Scientist: What is the target, and where does the binder sit on it?

Colleague: It is a type II toxin-antitoxin mRNA interferase toxin of the RelE/StbE family, from Verrucomicrobiota. The binder, a nanobody, sits against a strand near the toxin's N-terminus and the helical surface beside it. All structures and outcomes here are computed rather than measured, with each effect resting on how a structure prediction model rates the interface.

Scientist: The target sequence is: MKTPRYDVEIGSNAQKQTDSLDAVIGASIERKILWLSENASSLIHRRLVGMPRNLEGLCKVRLGDYRILYWIYPEKKLIRIYRVQHRSEVYRDF

The starting nanobody is: EVQLVESGGGLVQPGGSLRLSCAASGFPFLFYVMSWVRQAPGKGLEWVATISTGSSKIDYVDSVKGRFTISRDNAKKSLYLQMNSLRAEDTAVYYCAAGPYSDRSGRRGMTYRGQGTLVTVSS

In silico complex, binder last:
């Protein structure tokens, strides 16, 4: 049985961050985002608290020392990737 | 290096079927809206079909609706076109194309395009 997967949209900052990763880490990030898109309807999405109004609803998933920040829109079956960065750097511009 | 390599074209009689494949490498396939476009002899490019990153939005040019089925396998980084009930007017070089994803429409210009595979529908 095939569960409908979510579409993925990547923001310009996240695209730049993904482009700057070395090939091995970049491939792992892509696989994690694919996994997220295929399992979105069955996952508990971990929302960040205390975010500014323009980042309300932002969720996080981990891959090793890396964090993928995203919004989920269930009615549109859409995941929008906001940031992809090492955990020590992912919040530095907030 | 970015590559889009189409395969599966050939000579087929009217009413026949072909399945085109496109193998993608060198870019993050998951983030791209994928399309098939075709060019008939002596004609410009015609958009044929588009599929969103998660296959939730699919669209076809009217002339192929009900006959062609676009699909993708993100794990294999592959795009497909099942073409049934082929007609002489489907004769063209078929190209796999990738567009940047910044909305869900997927009809913006091509960032990458393959070399194409020839489909000839003839008695």
């Amino acid at each position: 049985m095939k569960t409908p997967r979510y579409d993925v949209e990547i923001g310009s900052n996240a695209q730049k961050q993904t482009d700057s990763l070395d090939a091995v880490i970049g491939a792992s990030i892509e696989r994690k985002i694919l996994w997220l898109s295929e399992n979105a309807s069955s996952l508990i999405h971990r929302r960040l608290v205390g975010m500014p109004r323009n980042l309300e609803g932002l969720c996080k998933v981990r891959l090793g020392d890396y964090r993928i920040l995203y919004w989920i829109y269930p009615e549109k079956k859409l995941i929008r990737i906001y940031r992809v960065q090492h955990r020590s750097e992912v919040y530095r511009d907030f | 290096e970015v590559q889009l390599v189409e395969s599966g074209g050939g000579l087929v009689q009217p009413g026949g079927s072909l399945r085109l494949s496109c193998a993608a490498s060198g870019f993050p396939f998951l983030f791209y809206v994928m399309s098939w476009v075709r060019q008939a002899p002596g004609k410009g490019l015609e958009w044929v079909a588009t599929i969103s990153t998660g296959s939730s939005k699919i669209d076809y040019v009217d002339s192929v609706k009900g006959r062609f089925t676009i699909s993708r396998d993100n794990a294999k980084k592959s795009l497909y076109l099942q073409m049934n009930s082929l007609r002489a007017e489907d004769t063209a070089v078929y190209y796999c194309a990738a567009g940047p994803y910044s909305d869900r429409s997927g009809r913006r210009g091509m960032t990458y395009r393959g070399q194409g595979t020839l489909v000839t529908v003839s008695s």

Numbering runs sequentially along each chain, with no antibody scheme. What touches what at the start?

Colleague: In the binder's CDR1, Leu30 and Phe31 cover a hydrophobic patch made of target Val8, Ile10, Ile33 and Leu34. In CDR2, Ser52, Gly54 and Ser56 hydrogen-bond to target Asp7, and Thr53 to the Val8 backbone. Target Glu30 pairs with the binder's Phe29 backbone and framework Lys77, while Tyr101 of CDR3 rests on target Glu9.

Scientist: With that as the working design, the first trial changes Leu30 to Phe and Thr53 to Leu. What happens?

Colleague: The variant is less likely to bind, by the model, and has no reliable pose. Phenylalanine may crowd the patch that Leu30 fits, and leucine lacks threonine's hydrogen-bonding hydroxyl. Either mutation could be responsible.

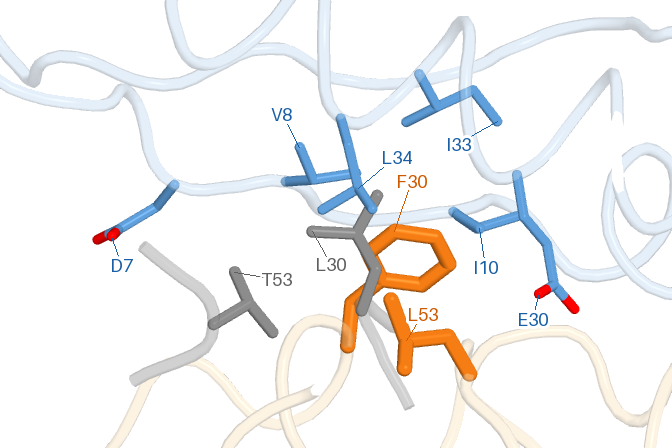
Leu30 to Phe and Thr53 to Leu, with old side chains gray, new ones orange, and target residues including Val8, Ile33 and Leu34 blue. These views use one predicted model apiece and draw its polar contacts as dashes; the text follows the consensus of the predictions, so the two can differ.

Scientist: What about Gly54 to Phe, in CDR2?

Colleague: The model makes binding less likely. Glycine's backbone bonds to target Asp7, whereas the variant cannot be placed with confidence. A loop lying so close to the strand may have no room for a ring.

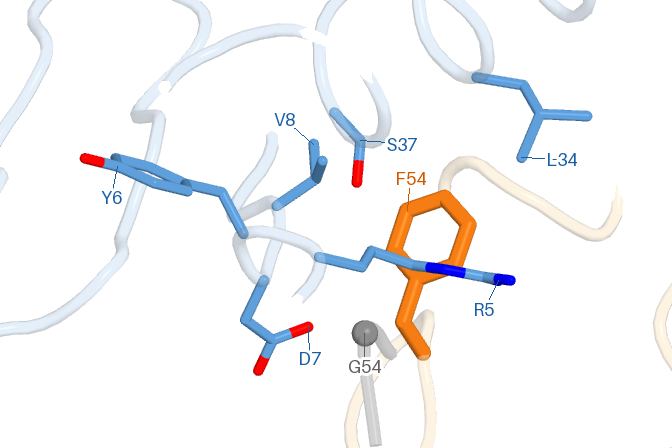
Gly54 to Phe, near target Tyr6, Asp7 and Leu34.

Scientist: And Gly54 to Ser, Ser55 to Gly and Ser56 to Ile together?

Colleague: Again less likely to bind, by the model. Gly54 and Ser56 both bond to target Asp7, which Ser55 only grazes. The new pose is uncertain, but isoleucine cannot replace a hydroxyl's bond to a carboxylate, which may contribute.

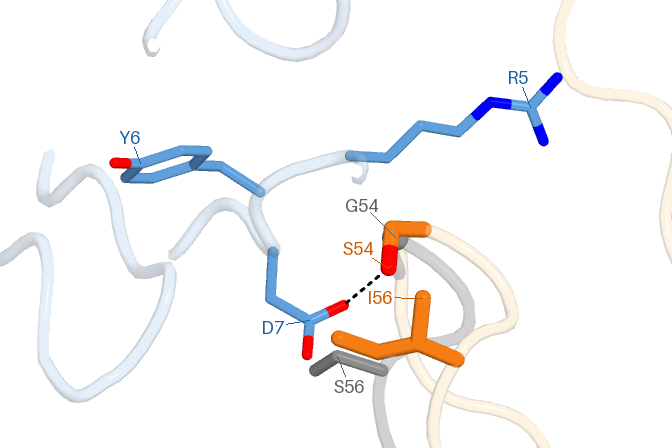
Gly54 to Ser and Ser56 to Ile, beside target Arg5, Tyr6 and Asp7.

Scientist: How does Ser102 to Leu fare, in CDR3?

Colleague: Predicted binding is about as likely as before, so the mutation is not kept. Neither side chain holds a steady contact with the target. Elsewhere, binder Asn74 gains packing on target Leu34, while binder Leu30 loses it on target Glu30.

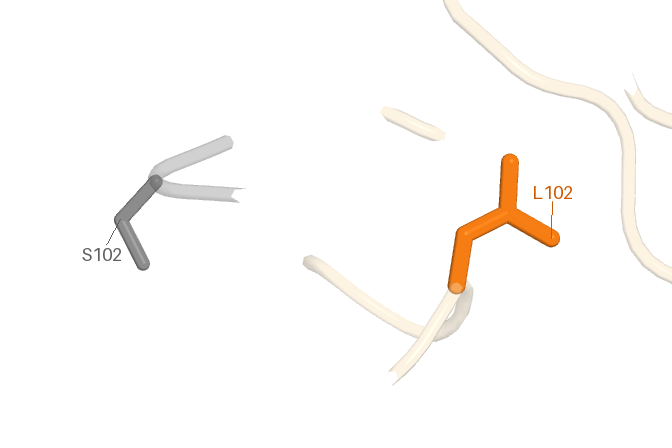
Ser102 to Leu, with the old binder laid onto the new pose and no target residue close enough to draw.

Scientist: Suppose the mutations are Thr53 to Trp and Tyr101 to Lys.

Colleague: That design is less likely to bind, by the model. It replaces both the threonine bonded to target Val8 and the ring resting on target Glu9. Lysine might seem a natural partner for that glutamate, but there is no dependable pose to show such a pair.

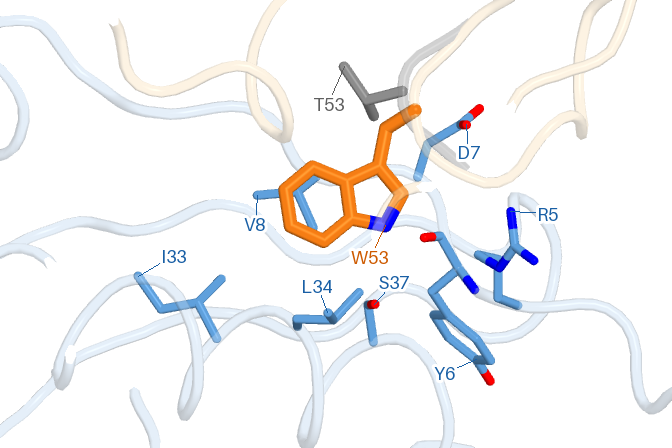
Thr53 to Trp, laid onto the earlier design's pose, near target Asp7, Val8 and Ile33.

Scientist: What of Thr53 to Lys with Arg104 to Met?

Colleague: Binding becomes less likely in the prediction, and the pose is unresolved. Arg104 in CDR3 has no lasting target contact, so suspicion falls on replacing Thr53 and its bond to target Val8, though this trial cannot separate the two.

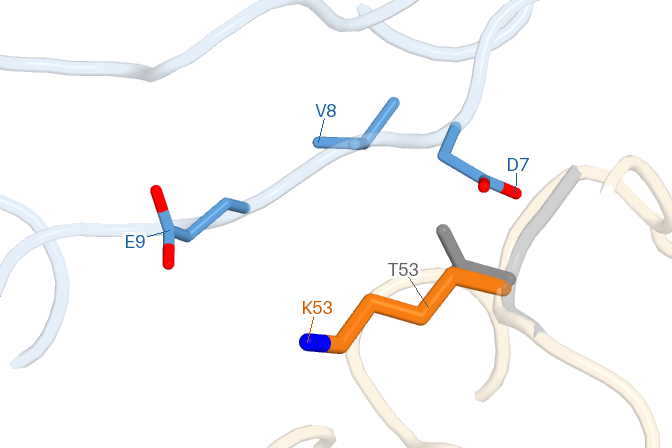
Thr53 to Lys, laid onto the earlier design's pose, beside target Asp7, Val8 and Glu9.

Scientist: In CDR1, what does Pro28 to Thr do?

Colleague: It leaves the modelled chance of binding about the same and is not carried forward. Proline only brushes target Gln15 and Glu30, while threonine packs against Glu30. Binder Ser55 gains a backbone bond to target Asp7, but Leu30 loses its Glu30 contact, so the changes may cancel.

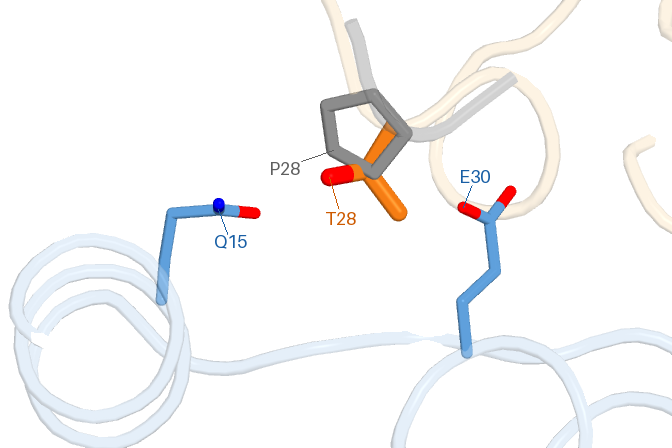
Pro28 to Thr, with target Gln15 and Glu30.

Scientist: Take Gly54 to Tyr, Lys57 to His and Ser102 to His.

Colleague: By the model, this variant is less likely to bind, and its placement is unclear. Beforehand, Lys57 hardly reaches target Asp7 and Ser102 has no steady partner. Gly54 bonds to Asp7, so a ring there is the likeliest cause, as phenylalanine alone suggests.

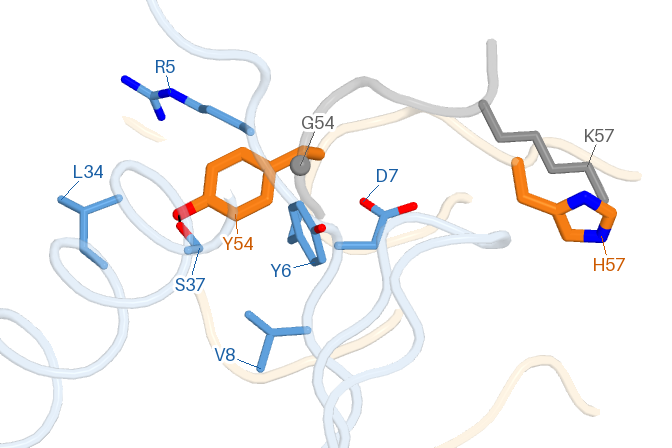
Gly54 to Tyr and Lys57 to His, near target Arg5, Tyr6 and Asp7.

Scientist: And Ser52 to Tyr with Ser56 to Tyr?

Colleague: The model finds it about equally likely to bind, so the start remains the working design. Both serine bonds to target Asp7 go, the pose shifts, and Thr53 loses its bond to target Val8. Tyr52 finds no stable partner, but Tyr56 meets target Leu78 and Pro28 meets target Gly26, perhaps in compensation.

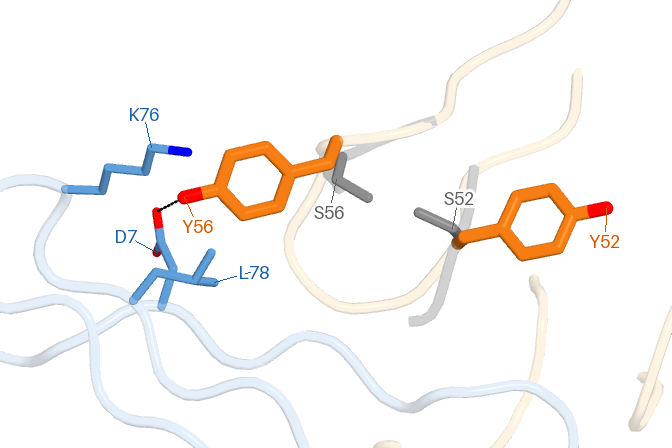
Ser52 to Tyr and Ser56 to Tyr, with the old binder laid onto the new pose, near target Asp7, Lys76 and Leu78.

Scientist: What comes of Ser56 to Arg, Tyr101 to Trp and Thr111 to Asp?

Colleague: This one is more likely to bind, by the model, and becomes the working design. Arg56 trades serine's bond to target Asp7 for one to the backbone of target Arg5, and lies along target Tyr6, Asp7 and Lys77. In CDR3, Trp101 loses tyrosine's steady contact with target Glu9, and position 111 has none before or after. Arginine's long reach and polar tip plausibly explain the gain, but the mutations arrive together.

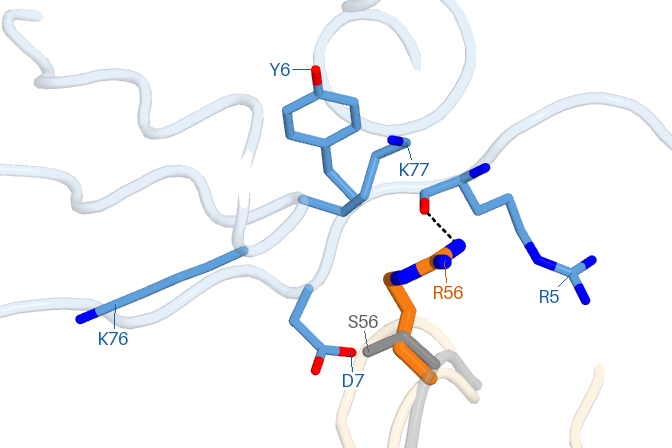
Ser56 to Arg, with target Arg5, Tyr6, Asp7 and Lys77.

Scientist: From there, what about Ser52 to Tyr and Arg56 to Ser?

Colleague: Binding is predicted to be less likely. Tyr52 gives up the bond to target Asp7, and Ser56 bonds to target Glu9 in place of arginine's broad contact. The pose moves, rearranging CDR1's packing and breaking the bond from Thr53 to target Val8. The new contacts apparently fall short of the old.

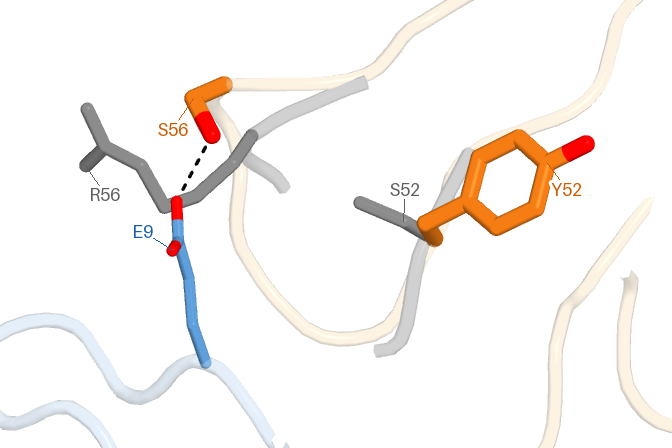
Arg56 to Ser and Ser52 to Tyr, with the old binder laid onto the new pose, beside target Glu9.

Scientist: How about Pro28 to Arg?

Colleague: The model rates it more likely to bind, and it joins the working design. Where proline scarcely reaches the helix, arginine packs against target Gly26 and Glu30 and forms a salt bridge with Glu30. Binder Leu30 also regains its Glu30 contact, and Asn74 meets target Leu34. Both length and charge may help.

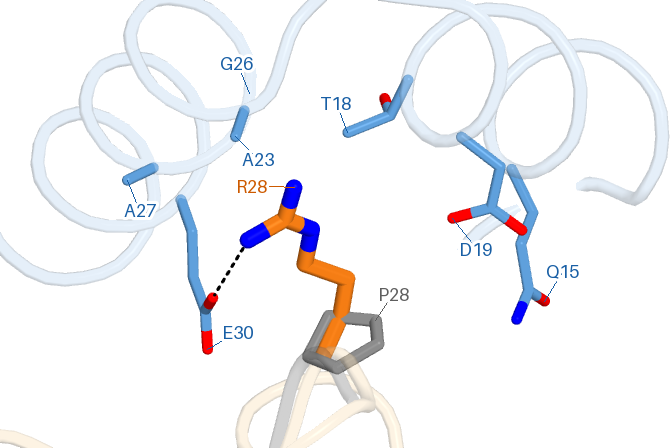
Pro28 to Arg, near target Thr18, Gly26 and Glu30.

Scientist: Next come Leu30 to Asn, Ser52 to Asn and Arg56 to Glu.

Colleague: The result is far less likely to bind, by the model, with no trustworthy pose. A polar amide replaces the leucine on target Ile33 and Leu34, the serine bonded to target Asp7 is gone, and a negative charge replaces arginine beside that same aspartate. Any of these could hurt.

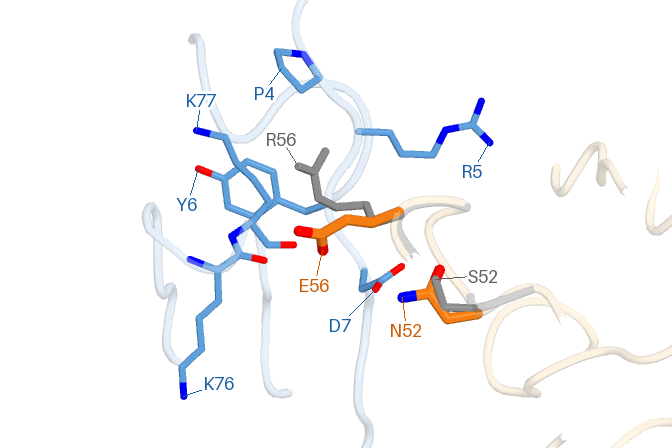
Arg56 to Glu and Ser52 to Asn, laid onto the earlier design's pose, near target Arg5, Asp7 and Lys77.

Scientist: What does Thr53 to Met do alone?

Colleague: It makes binding far less likely in the model. Threonine bonds to the backbone of target Val8, while the methionine variant has no settled pose. This isolates position 53 and suggests that a short side chain with a hydroxyl suits the strand.

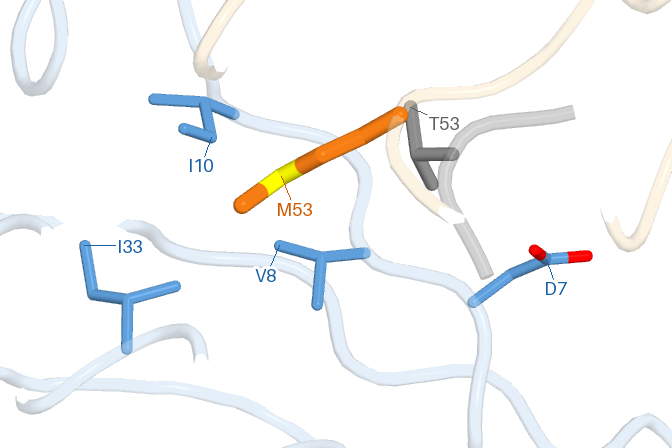
Thr53 to Met, with target Asp7, Val8, Ile10 and Ile33.

Scientist: And Thr53 to Trp alone?

Colleague: Also far less likely to bind, by the model. No convincing pose emerges. Tryptophan can donate a hydrogen bond, but is probably too bulky to reproduce threonine's close approach to target Val8.

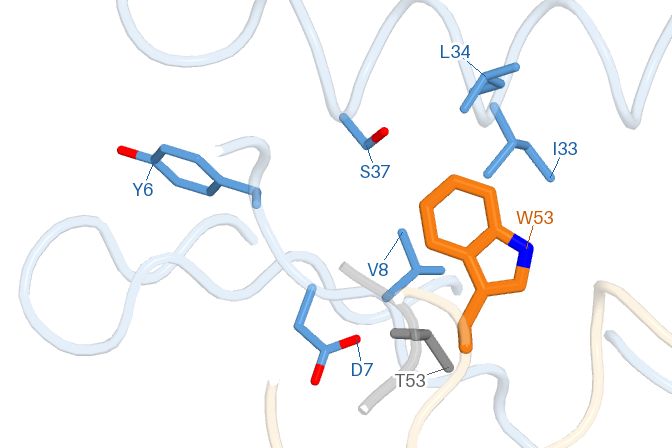
Thr53 to Trp, near target Val8, Ile33 and Leu34.

Scientist: What about Phe29 to His, Thr53 to Val and Gly54 to Arg?

Colleague: The prediction is that binding is much less likely, and the pose is in doubt. The original residues bond to target Glu30, Val8 and Asp7, respectively. Valine has threonine's shape without its hydroxyl, but with two other mutations present, this cannot show that the hydroxyl is what matters.

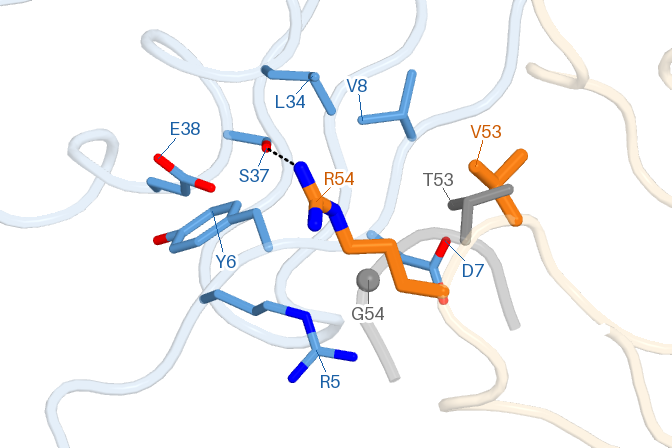
Gly54 to Arg and Thr53 to Val, near target Asp7, Val8 and Glu38.

Scientist: How do Arg28 to Tyr and Asp111 to Thr fare?

Colleague: The variant is far more likely to bind, by the model, and is the new working design. Tyr28 gives up the salt bridge but keeps the packing on target Gly26 and Glu30 and extends it to Thr18. A flat ring may fit well where glycine leaves the helix surface open. Position 111 still has no steady contact, though restoring threonine could contribute indirectly.

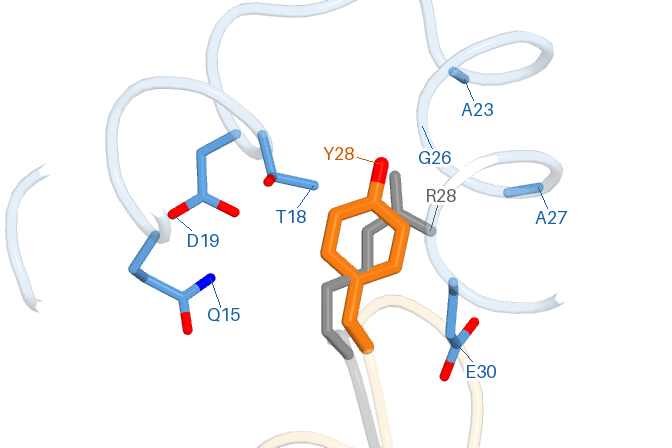
Arg28 to Tyr, with target Thr18, Gly26 and Glu30.

Scientist: And Gly54 to Glu?

Colleague: By the model, binding is far less likely. Glu54 keeps the backbone bond to target Asp7, packs there, and forms a salt bridge with target Arg5, while Thr53 gains a bond to Asp7. However, binder Trp101 loses the packing and backbone hydrogen bond that it by now makes with target Ile10. The local gains do not explain the drop; that distant loss, or repulsion from Asp7, might.

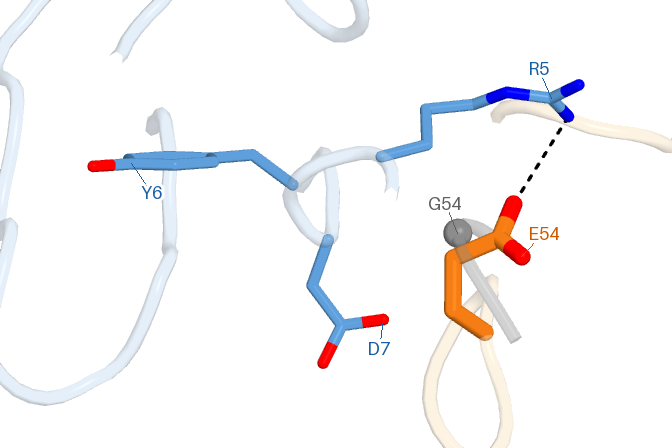
Gly54 to Glu, beside target Arg5, Tyr6 and Asp7.

Scientist: Which design comes out best overall?

Colleague: The one carrying Pro28 to Tyr, Ser56 to Arg and Tyr101 to Trp. By the model, it is far more likely to bind than the start, and its interface is confidently predicted.

Its sequence is: EVQLVESGGGLVQPGGSLRLSCAASGFYFLFYVMSWVRQAPGKGLEWVATISTGSRKIDYVDSVKGRFTISRDNAKKSLYLQMNSLRAEDTAVYYCAAGPWSDRSGRRGMTYRGQGTLVTVSS

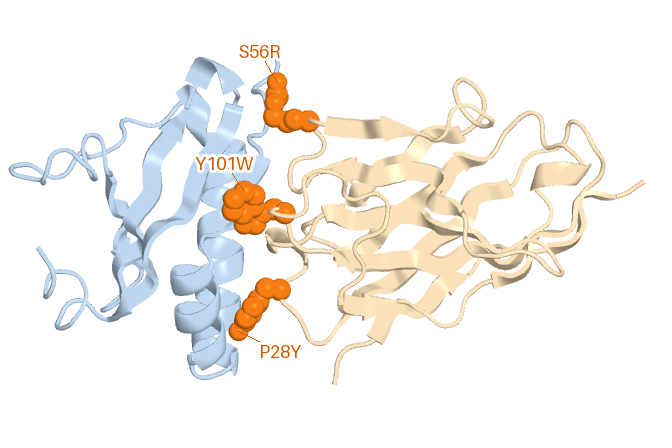
The whole final complex, with the target pale blue, the binder pale orange, and side chains that differ from the start as orange spheres.

Scientist: So what does this target want from a binder?

Colleague: The predictions favor hydrogen bonds along its strand, with hydrophobic packing alongside. Binder Ser52, Thr53 and Gly54 hold target Asp7 and Val8, while Leu30 and Phe31 cover the nonpolar patch, and binder Lys77 and the Phe29 backbone engage target Glu30. Around that core they favor larger side chains: tyrosine at 28 against the helices, arginine at 56 reaching the target's Arg5 backbone, and tryptophan at 101 on target Glu9 and Ile10, though none of these three is tested alone.

They argue most clearly against enlarging Thr53 or giving Gly54 a side chain, even one that makes a salt bridge. A polar residue at 30 or an acid at 56 also looks unwise, on the weaker evidence of combined mutations.